# Shaping an antibody against a staphylococcal bacteriocin

The target is a lactococcin 972 family bacteriocin from Staphylococcus, possibly a single domain of the protein. The site considered here is a surface of beta strands and adjoining loops that mixes aromatic, polar and charged side chains.

Target: MQKGRKSGGYWIRGTTNKSVISKYKHYTHQGHASVINGNGTHKSGGWKAKGHWSDAVLKRTKHGNEAFYDHT

Starting antibody Fv: VH: EVQLVESGGGLVKPGGSLRLSCAASGFTFSRYEMSWVRQTPEKRLEWVATIFPGRGGTYFPDSVQGRFTISRDNAKNSLYLQMNSLRAEDTAVYYCARILEGSSGITFDSWGQGTTVTVSS VL: DIVMTQTPLSLSVTPGQPASISCKSSQSPEYDDIDFYYNWYLQKPGQSPQLLIYLASNRFSGVPDRFSGSGSGTDFTLKISRVEAEDVGVYYCLQTLQLPSTFGGGTKVEIK

Folding the sequences together gives this model.
Amino acid sequence: MQKGRKSGGYWIRGTTNKSVISKYKHYTHQGHASVINGNGTHKSGGWKAKGHWSDAVLKRTKHGNEAFYDHT
Amino acid sequence: EVQLVESGGGLVKPGGSLRLSCAASGFTFSRYEMSWVRQTPEKRLEWVATIFPGRGGTYFPDSVQGRFTISRDNAKNSLYLQMNSLRAEDTAVYYCARILEGSSGITFDSWGQGTTVTVSS
Amino acid sequence: DIVMTQTPLSLSVTPGQPASISCKSSQSPEYDDIDFYYNWYLQKPGQSPQLLIYLASNRFSGVPDRFSGSGSGTDFTLKISRVEAEDVGVYYCLQTLQLPSTFGGGTKVEIK
Repeated sequence: MQKGRKSGGYWIRGTTNKSVISKYKHYTHQGHASVINGNGTHKSGGWKAKGHWSDAVLKRTKHGNEAFYDHT
Repeated sequence: EVQLVESGGGLVKPGGSLRLSCAASGFTFSRYEMSWVRQTPEKRLEWVATIFPGRGGTYFPDSVQGRFTISRDNAKNSLYLQMNSLRAEDTAVYYCARILEGSSGITFDSWGQGTTVTVSS
Repeated sequence: DIVMTQTPLSLSVTPGQPASISCKSSQSPEYDDIDFYYNWYLQKPGQSPQLLIYLASNRFSGVPDRFSGSGSGTDFTLKISRVEAEDVGVYYCLQTLQLPSTFGGGTKVEIK
């Protein structure tokens, strides 16, 4: 799991033993987080207002897990 | 009111190229994941391409991988499909589709009227 | 690729009677107990497809409550409790469990 400031927000992302995770909040704009696993299963946390977390969590695959963030 | 309007369809010979456009209105286009879905003359529906916002990338089935490219221009509220090396089996009505916000999986909540692509000698 | 098999191929229904459409996945979802990545669409004559049901059982906004979805494992069902004339068209299931996402072959519903 990695975390830190990104593009005016804070991004938490990576894999655990069971999951692929993306969590993002933007401090001044809307933020969005999403994930896709190696099977191509996709999950979005939805757009959230400034200061609120967008959370996407999905069952991981062995390979091919990816996490994303976006903001306005 | 959500509107998706496709254009750019036509008749093209095998091996040719064609570029489809989709004009979006009635929603904040840059926030939505977008897809192309086609309907064959036999009325079968086939997923063709998906573009996720930001760094989410682009995804295609093997049948079009390497021949088709999906892109977007958020400033123009437009989605594009570049189709190269066209084959007879690419003949279809091509729909622009919006993916439901916050959804799990690729859930198409709005569809355009479609544009017809015919690939024939 | 996951193959989605729809039955029946066509259905002729007296108005006001129930209808049931089946969709079977070639591959069981190996996923958590909560989410089933299956959608139902209706394409009315001369129109584009429209979303009815997502995640196997959730009715999309504006869809009448006579439509319901259910299922588990590989077997998924769309039910119409009382068919109306406006329900005529072709129904498609879609799996979004894995790429490539794949549609069923369609079920044509007619009024007799």

Nothing here is measured in a laboratory: all structures are computed, and each effect is judged from a predicted interface.

H: and L: mark the binder's heavy and light chains, each numbered sequentially, and residues without a prefix belong to the target. Each variant is built on and compared with the reference, the best design so far. The first reference is the starting design, which the prediction cannot place reliably on the target.

## Variant 1: phenylalanine in place of H:Arg31

How does this replacement rate as a change to predicted binding?

Result: Harmful, most likely. An aromatic ring replaces a positive charge in CDR-H1, but the binder's position stays uncertain, so no contact explains the decline.

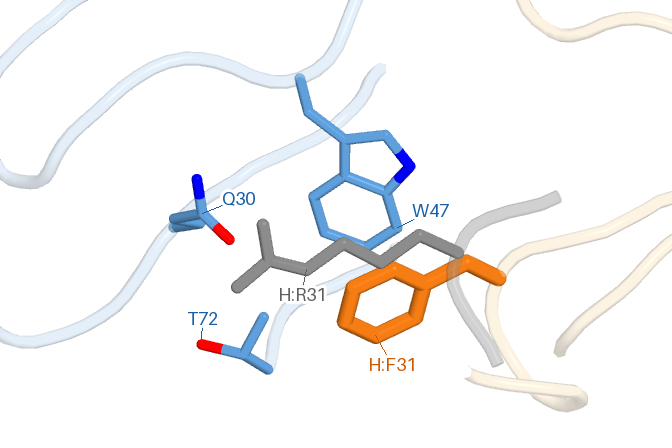
Phenylalanine in place of H:Arg31 with Gln30, Trp47 and Thr72; close-ups show old side chains gray, new ones orange and target residues blue. Each close-up shows one of several predicted models, with close polar atoms joined by dashes; the text follows the consensus of the predictions, so the two can differ.

## Variant 2: histidine in place of H:Arg31

Does this variant enhance predicted binding?

Result: No, it reduces predicted binding. Histidine offers a smaller ring that can form hydrogen bonds, yet no dependable binding arrangement emerges.

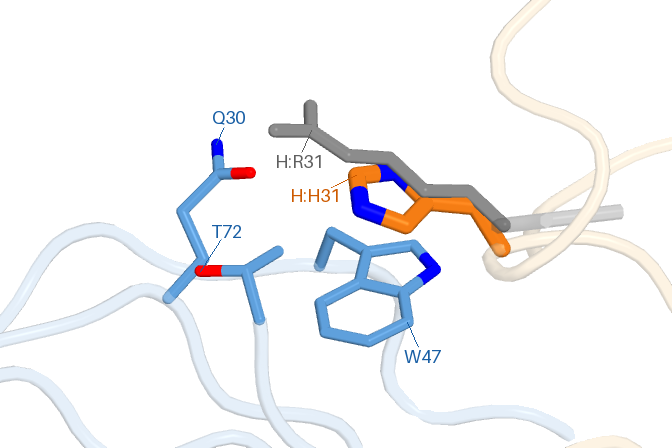
Histidine in place of H:Arg31, with Gln30, Trp47 and Thr72.

## Variant 3: tyrosine in place of H:Arg31, glutamate in place of H:Gly56

Does this pair sacrifice predicted binding strength?

Result: Yes, predicted strength falls. The pair removes a positive charge from CDR-H1 and adds a negative one to CDR-H2. With the pose unresolved, neither can be singled out.

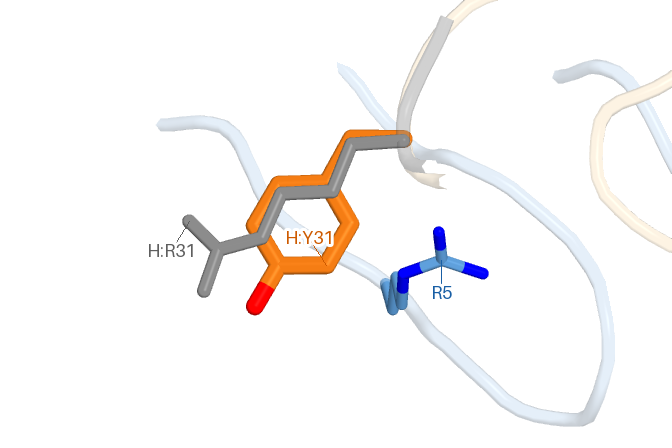
Tyrosine in place of H:Arg31 with Arg5, the old binder laid onto the new pose.

## Variant 4: lysine in place of H:Gly54, tyrosine in place of H:Ser104

Would ordering this variant be expected to give a better binder?

Result: No, a worse one is predicted. Larger side chains in CDR-H2 and CDR-H3 offer more surface but establish no trustworthy contacts.

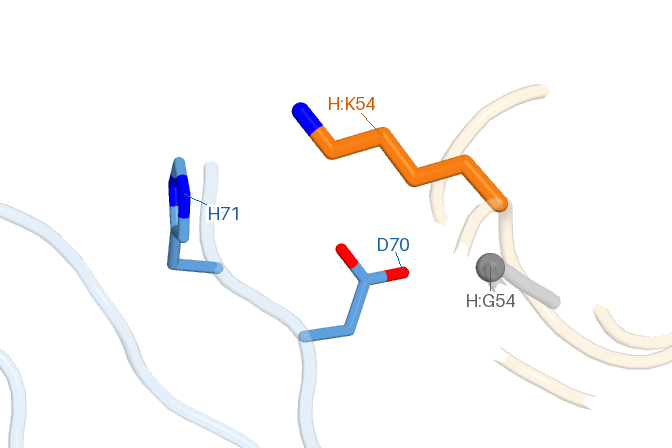
Lysine in place of H:Gly54, with Asp70 and His71.

## Variant 5: tyrosine in place of both H:Arg31 and H:Phe52

Do these replacements disrupt the modelled association?

Result: Yes, modelled association suffers. H:52 in CDR-H2 gains only a hydroxyl, while H:31 again becomes aromatic. Docking remains too uncertain to show a cause.

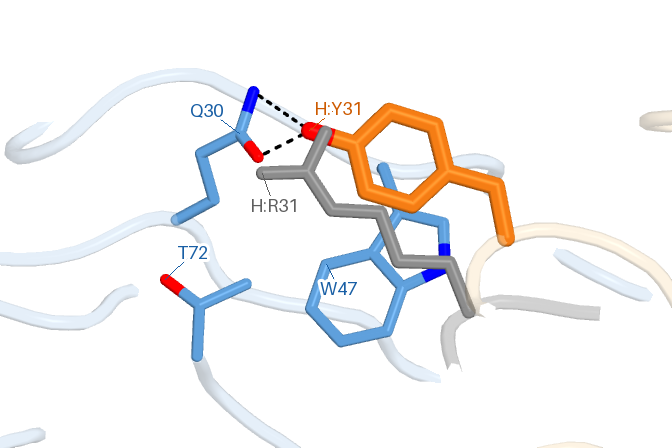
Tyrosine in place of H:Arg31, with Gln30, Trp47 and Thr72.

## Variant 6: aspartate in place of H:Glu33, valine in place of L:Tyr31

How does this pair rate for predicted binding?

Result: Harmful, most likely. A CDR-H1 acid is shortened and CDR-L1 loses a ring, again without a settled interface to interpret.

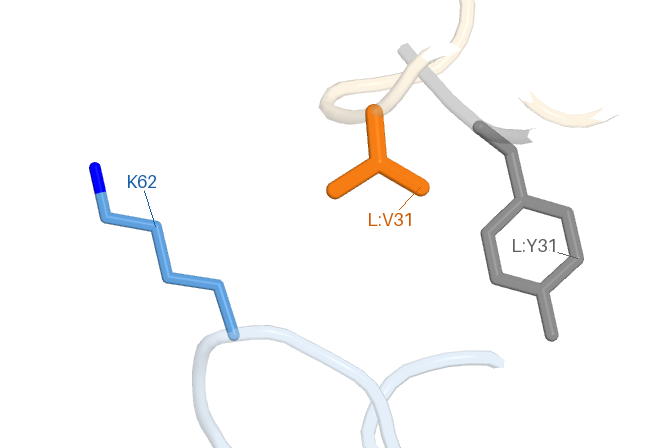
Valine in place of L:Tyr31 with Lys62, the old binder laid onto the new pose.

## Variant 7: lysine in place of H:Arg31, tyrosine in place of H:Glu33

Does this variant enhance predicted binding?

Result: Yes, it enhances predicted binding and becomes the reference. A defined pose now appears. H:Lys31 hydrogen-bonds to Gln30, rests against Trp47 and makes a backbone hydrogen bond to it. H:Tyr33 lies against His32 and His42 and hydrogen-bonds to Ser34 and His42.

A ring bearing a hydroxyl plausibly suits this patch, which is both aromatic and polar. Since the replacements arrive together, neither earns sole credit.

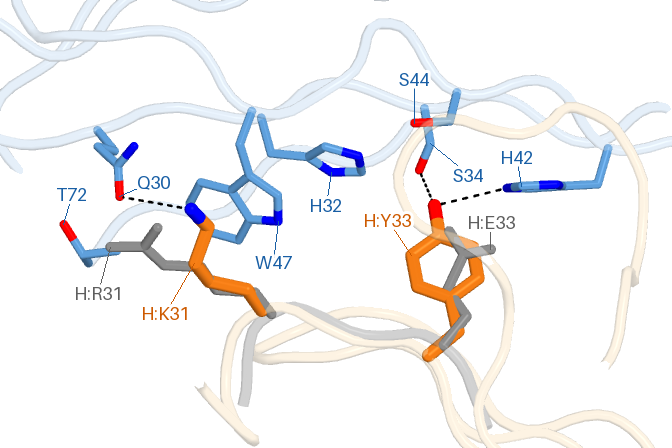
Lysine in place of H:Arg31 and tyrosine in place of H:Glu33, with Gln30, His32, Ser34, His42, Ser44, Trp47 and Thr72.

## Variant 8: leucine in place of H:Tyr59, serine in place of L:Gln98

Does this pair sacrifice predicted binding strength?

Result: Yes, predicted strength drops sharply. In the reference, H:Tyr59 of CDR-H2 touches Ile36 and hydrogen-bonds to Glu66, while L:Gln98 of CDR-L3 leans on Asn39. Leucine lacks the hydroxyl and serine lacks the reach. Either deficit may explain why the pose becomes unreliable again.

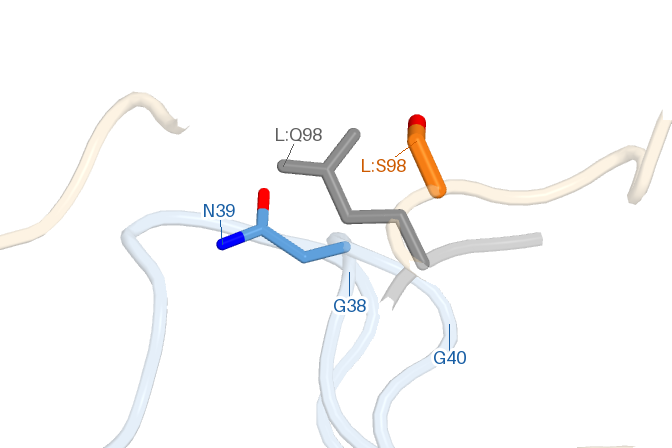
Serine in place of L:Gln98, with Gly38, Asn39 and Gly40.

## Variant 9: methionine in place of H:Gly54

Would ordering this variant be expected to give a better binder?

Result: Yes, a better one is predicted, and it becomes the reference. Glycine only grazes Asp70, whereas methionine sits against it and makes a backbone hydrogen bond to it. Neighboring H:Arg55 gains contact with Tyr69, although H:Phe52 leaves His42. The added side chain may seat CDR-H2 more snugly along this strand.

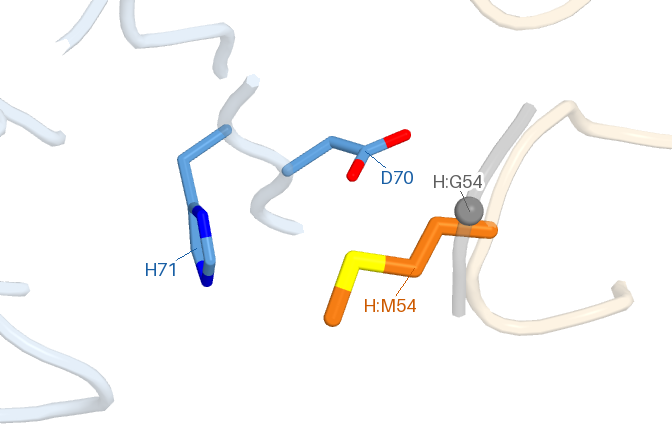
Methionine in place of H:Gly54, with Asp70 and His71.

## Variant 10: arginine in place of L:Gln98, phenylalanine in place of L:Leu99

Do these replacements disrupt the modelled association?

Result: Yes, modelled association weakens. Arginine merely brushes Asn39, where glutamine fitted closely. Phenylalanine preserves leucine's contact with Gly40 and its main-chain hydrogen bond with Asn39. In CDR-H3, H:Glu101 loses its hydrogen bond to the Trp47 backbone, suggesting an effect beyond CDR-L3.

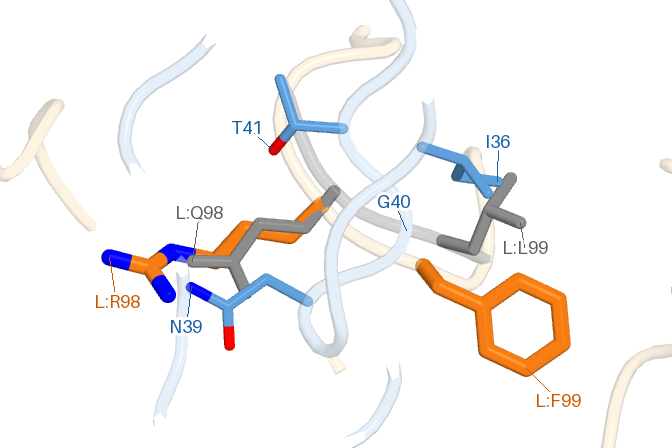
Arginine in place of L:Gln98 and phenylalanine in place of L:Leu99, with Ile36, Asn39, Gly40 and Thr41.

## Variant 11: phenylalanine in place of L:Leu99

How does this replacement alone rate for predicted binding?

Result: Harmful, most likely. The ring keeps leucine's contacts and also reaches Ile36, while H:Ser104 and H:Gly105 pick up contacts along His42 to Ser44. However, H:Glu101 again loses its bond to Trp47, and L:Tyr37 leaves Thr41. The extra bulk may shift the binder, so new contacts need not mean a better fit.

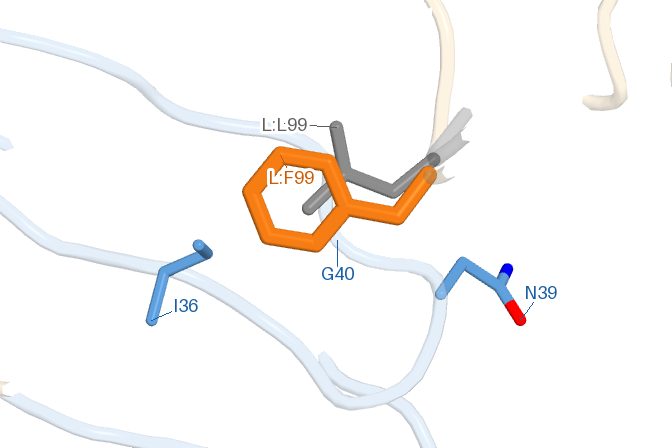
Phenylalanine in place of L:Leu99, with Ile36, Asn39 and Gly40.

## Variant 12: glutamate in place of L:Asp32

Does this variant enhance predicted binding?

Result: No, it reduces predicted binding. Neither acid in this CDR-L1 position touches the target consistently. H:Ser104 gains Lys43 and Ser44, while the links from H:Glu101 to the Trp47 backbone and from L:Tyr37 to Thr41 disappear. The effect seems indirect, and local contacts do not explain it.

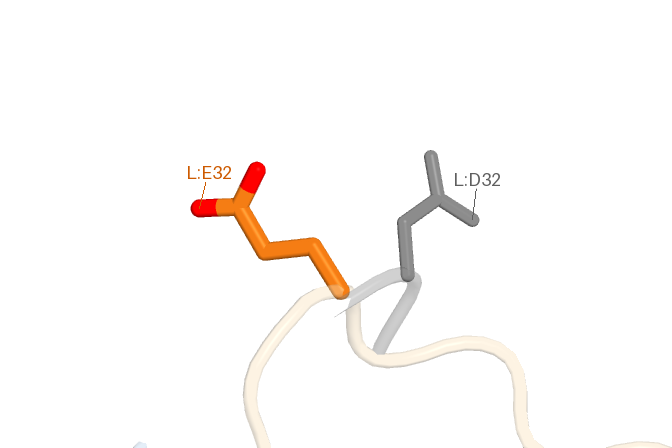
Glutamate in place of L:Asp32, with no target residue close enough to draw.

## Variant 13: leucine in place of H:Pro53, valine in place of L:Tyr37

Does this pair sacrifice predicted binding strength?

Result: No, predicted strength improves, making this the reference. Proline hardly reaches Asp70, but leucine nestles against His32, Trp47 and Asp70, where its nonpolar branches plausibly suit the rings. Valine in CDR-L1 gives up tyrosine's contact with Thr41.

H:Phe52 regains His42, the side chain of H:Met54 no longer rests on Asp70, and the main-chain bond of L:Leu99 moves from Asn39 to Gly40. Leucine is the more obvious contributor, but it is not tested alone.

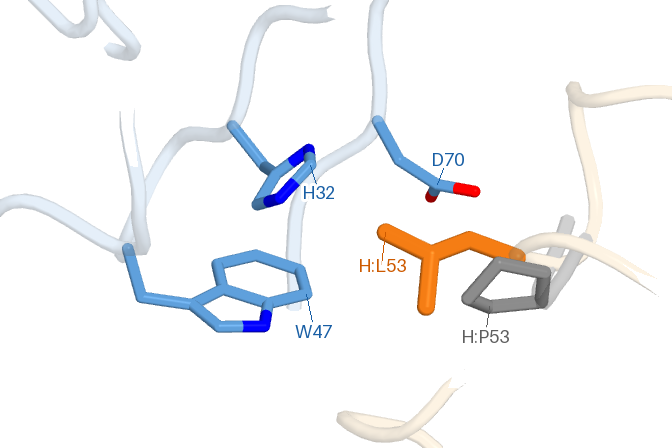
Leucine in place of H:Pro53, with His32, Trp47 and Asp70.

## Variant 14: isoleucine in place of H:Phe52, aspartate in place of H:Leu53

Would ordering this variant be expected to give a better binder?

Result: No, a far worse one is predicted. Isoleucine keeps Phe68 but loses His42. Aspartate abandons His32 and Trp47 and only skims Phe68, Tyr69 and Asp70. H:Met54 and H:Arg55 lose their backbone hydrogen bonds to Asp70, and a new contact between H:Tyr59 and Phe68 does not compensate. Lost nonpolar surface and repulsion from Asp70 are both plausible causes.

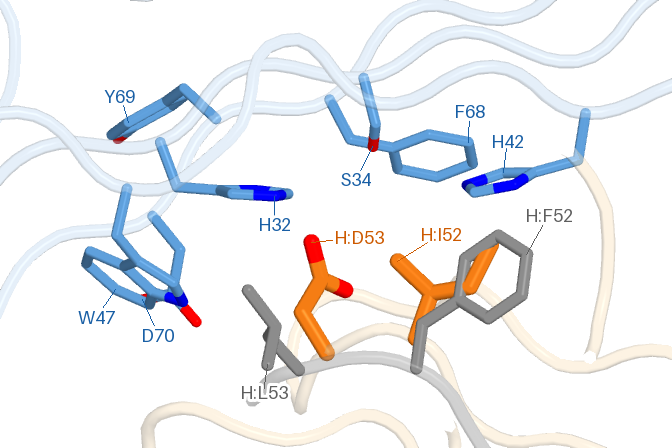
Isoleucine in place of H:Phe52 and aspartate in place of H:Leu53, with His32, Ser34, His42, Trp47, Phe68, Tyr69 and Asp70.

## Variant 15: arginine in place of H:Lys31, alanine in place of H:Arg55

Do these replacements disrupt the modelled association?

Result: Yes, modelled association is severely disrupted. Arginine at H:31 keeps lysine's contacts except for Thr72. In the reference, H:Arg55 lies along Tyr69, Asp70 and His71, with a salt bridge and backbone hydrogen bond to Asp70 and a hydrogen bond to His71. Short, uncharged alanine keeps only glancing contact, making it the likelier cause. L:Leu99 also loses its bond with Gly40.

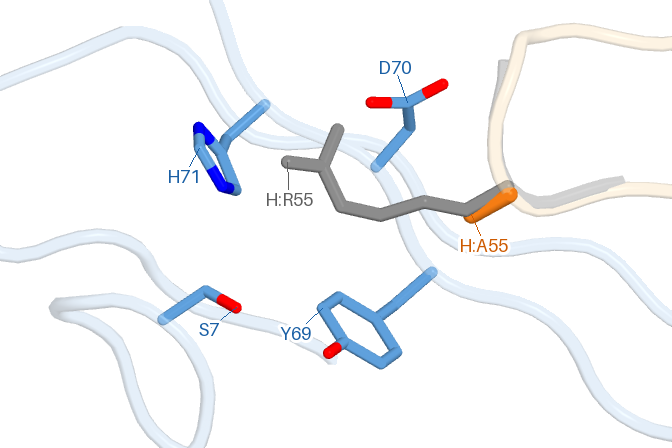
Alanine in place of H:Arg55, with Ser7, Tyr69, Asp70 and His71.

## Variant 16: leucine in place of H:Ile106, serine in place of L:Tyr31

How does this pair rate for predicted binding?

Result: Beneficial, most likely, and it becomes the reference. In CDR-H3, leucine settles against His42, which isoleucine scarcely reaches, perhaps because leucine branches farther from the backbone. Serine has no lasting target contact, surrendering the backbone hydrogen bond between L:Tyr31 and Lys59. Their separate contributions remain unknown.

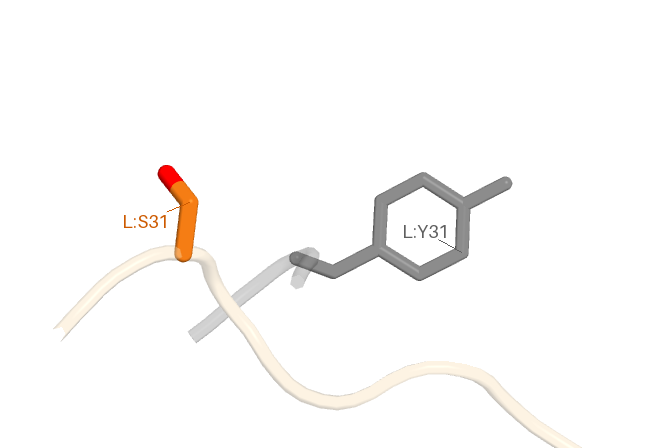
Serine in place of L:Tyr31, the old binder laid onto the new pose, with no target residue close enough to draw.

## Variant 17: glycine in place of both H:Met54 and H:Arg55

Does this variant enhance predicted binding?

Result: No, it greatly reduces predicted binding. H:Gly54 retains the backbone hydrogen bond to Asp70, but H:Gly55 loses all of arginine's interactions, and H:Glu101 loses its bond to Trp47. New contacts from L:Leu97 to Thr41 and L:Gln98 to Asn39 do not make up the difference. As in variant 15, the missing arginine is the main suspect, though added glycines may also loosen the loop.

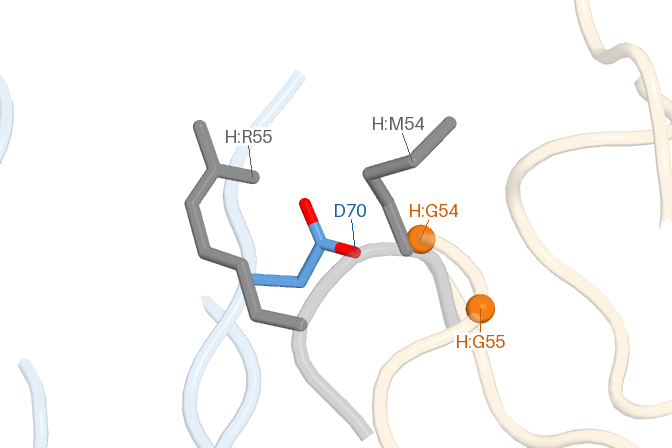
Glycine in place of H:Met54 and H:Arg55 with Asp70, the old binder laid onto the new pose.

## Variant 18: glutamate in place of L:Asp32, phenylalanine in place of L:Leu99

Does this pair sacrifice predicted binding strength?

Result: Yes, predicted strength declines, as it did for each replacement alone on an earlier reference. Glutamate stays clear of the target. Phenylalanine retains Gly40 and adds Ile36, but H:Leu106 loses His42, again suggesting that local bulk has a cost elsewhere.

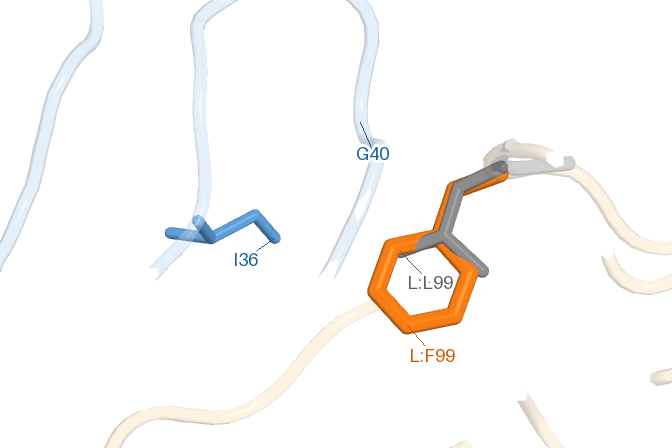
Phenylalanine in place of L:Leu99, with Ile36 and Gly40.

## What this target wants from a binder

The best design is variant 16, predicted to bind far better than the start and with a confident interface. It carries H:Lys31, H:Tyr33, H:Leu53, H:Met54, H:Leu106, L:Ser31 and L:Val37.

Final design: VH: EVQLVESGGGLVKPGGSLRLSCAASGFTFSKYYMSWVRQTPEKRLEWVATIFLMRGGTYFPDSVQGRFTISRDNAKNSLYLQMNSLRAEDTAVYYCARILEGSSGLTFDSWGQGTTVTVSS VL: DIVMTQTPLSLSVTPGQPASISCKSSQSPESDDIDFVYNWYLQKPGQSPQLLIYLASNRFSGVPDRFSGSGSGTDFTLKISRVEAEDVGVYYCLQTLQLPSTFGGGTKVEIK

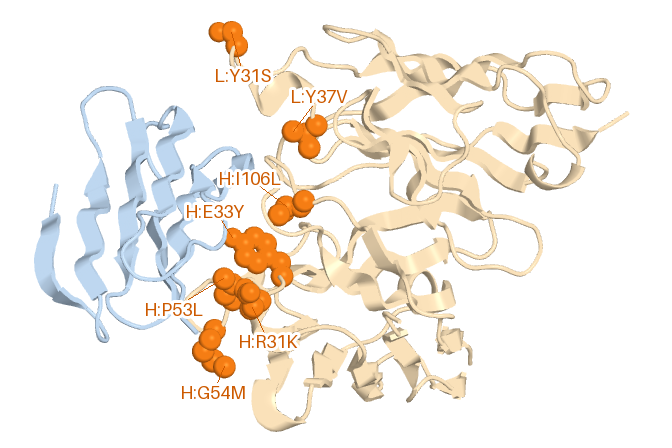
The final complex, with the target pale blue, the binder pale orange and side chains that differ from the start as orange spheres.

The predictions favor an interface carried mostly by the heavy chain. Around His32, His42 and Trp47, they favor aromatic and nonpolar side chains: tyrosine at H:33, phenylalanine at H:52, and leucine at H:53 and H:106. Near Asp70, they favor methionine over glycine at H:54 and a long, positive arginine at H:55.

Polar contacts complete the heavy chain's share, with H:Lys31 reaching Gln30, H:Tyr59 reaching Glu66 and H:Glu101 reaching the Trp47 backbone. The light chain meets Gly40 and Thr41 through L:Ile34, L:Leu97 and L:Leu99, partly by backbone hydrogen bonds.

The predictions disfavor phenylalanine at L:99 and glutamate at L:32, each tested alone. The largest predicted losses come from pairs that remove H:Arg55, replace H:Phe52 while putting an acid at H:53, or shrink H:Tyr59 and L:Gln98, so those changes are best avoided too.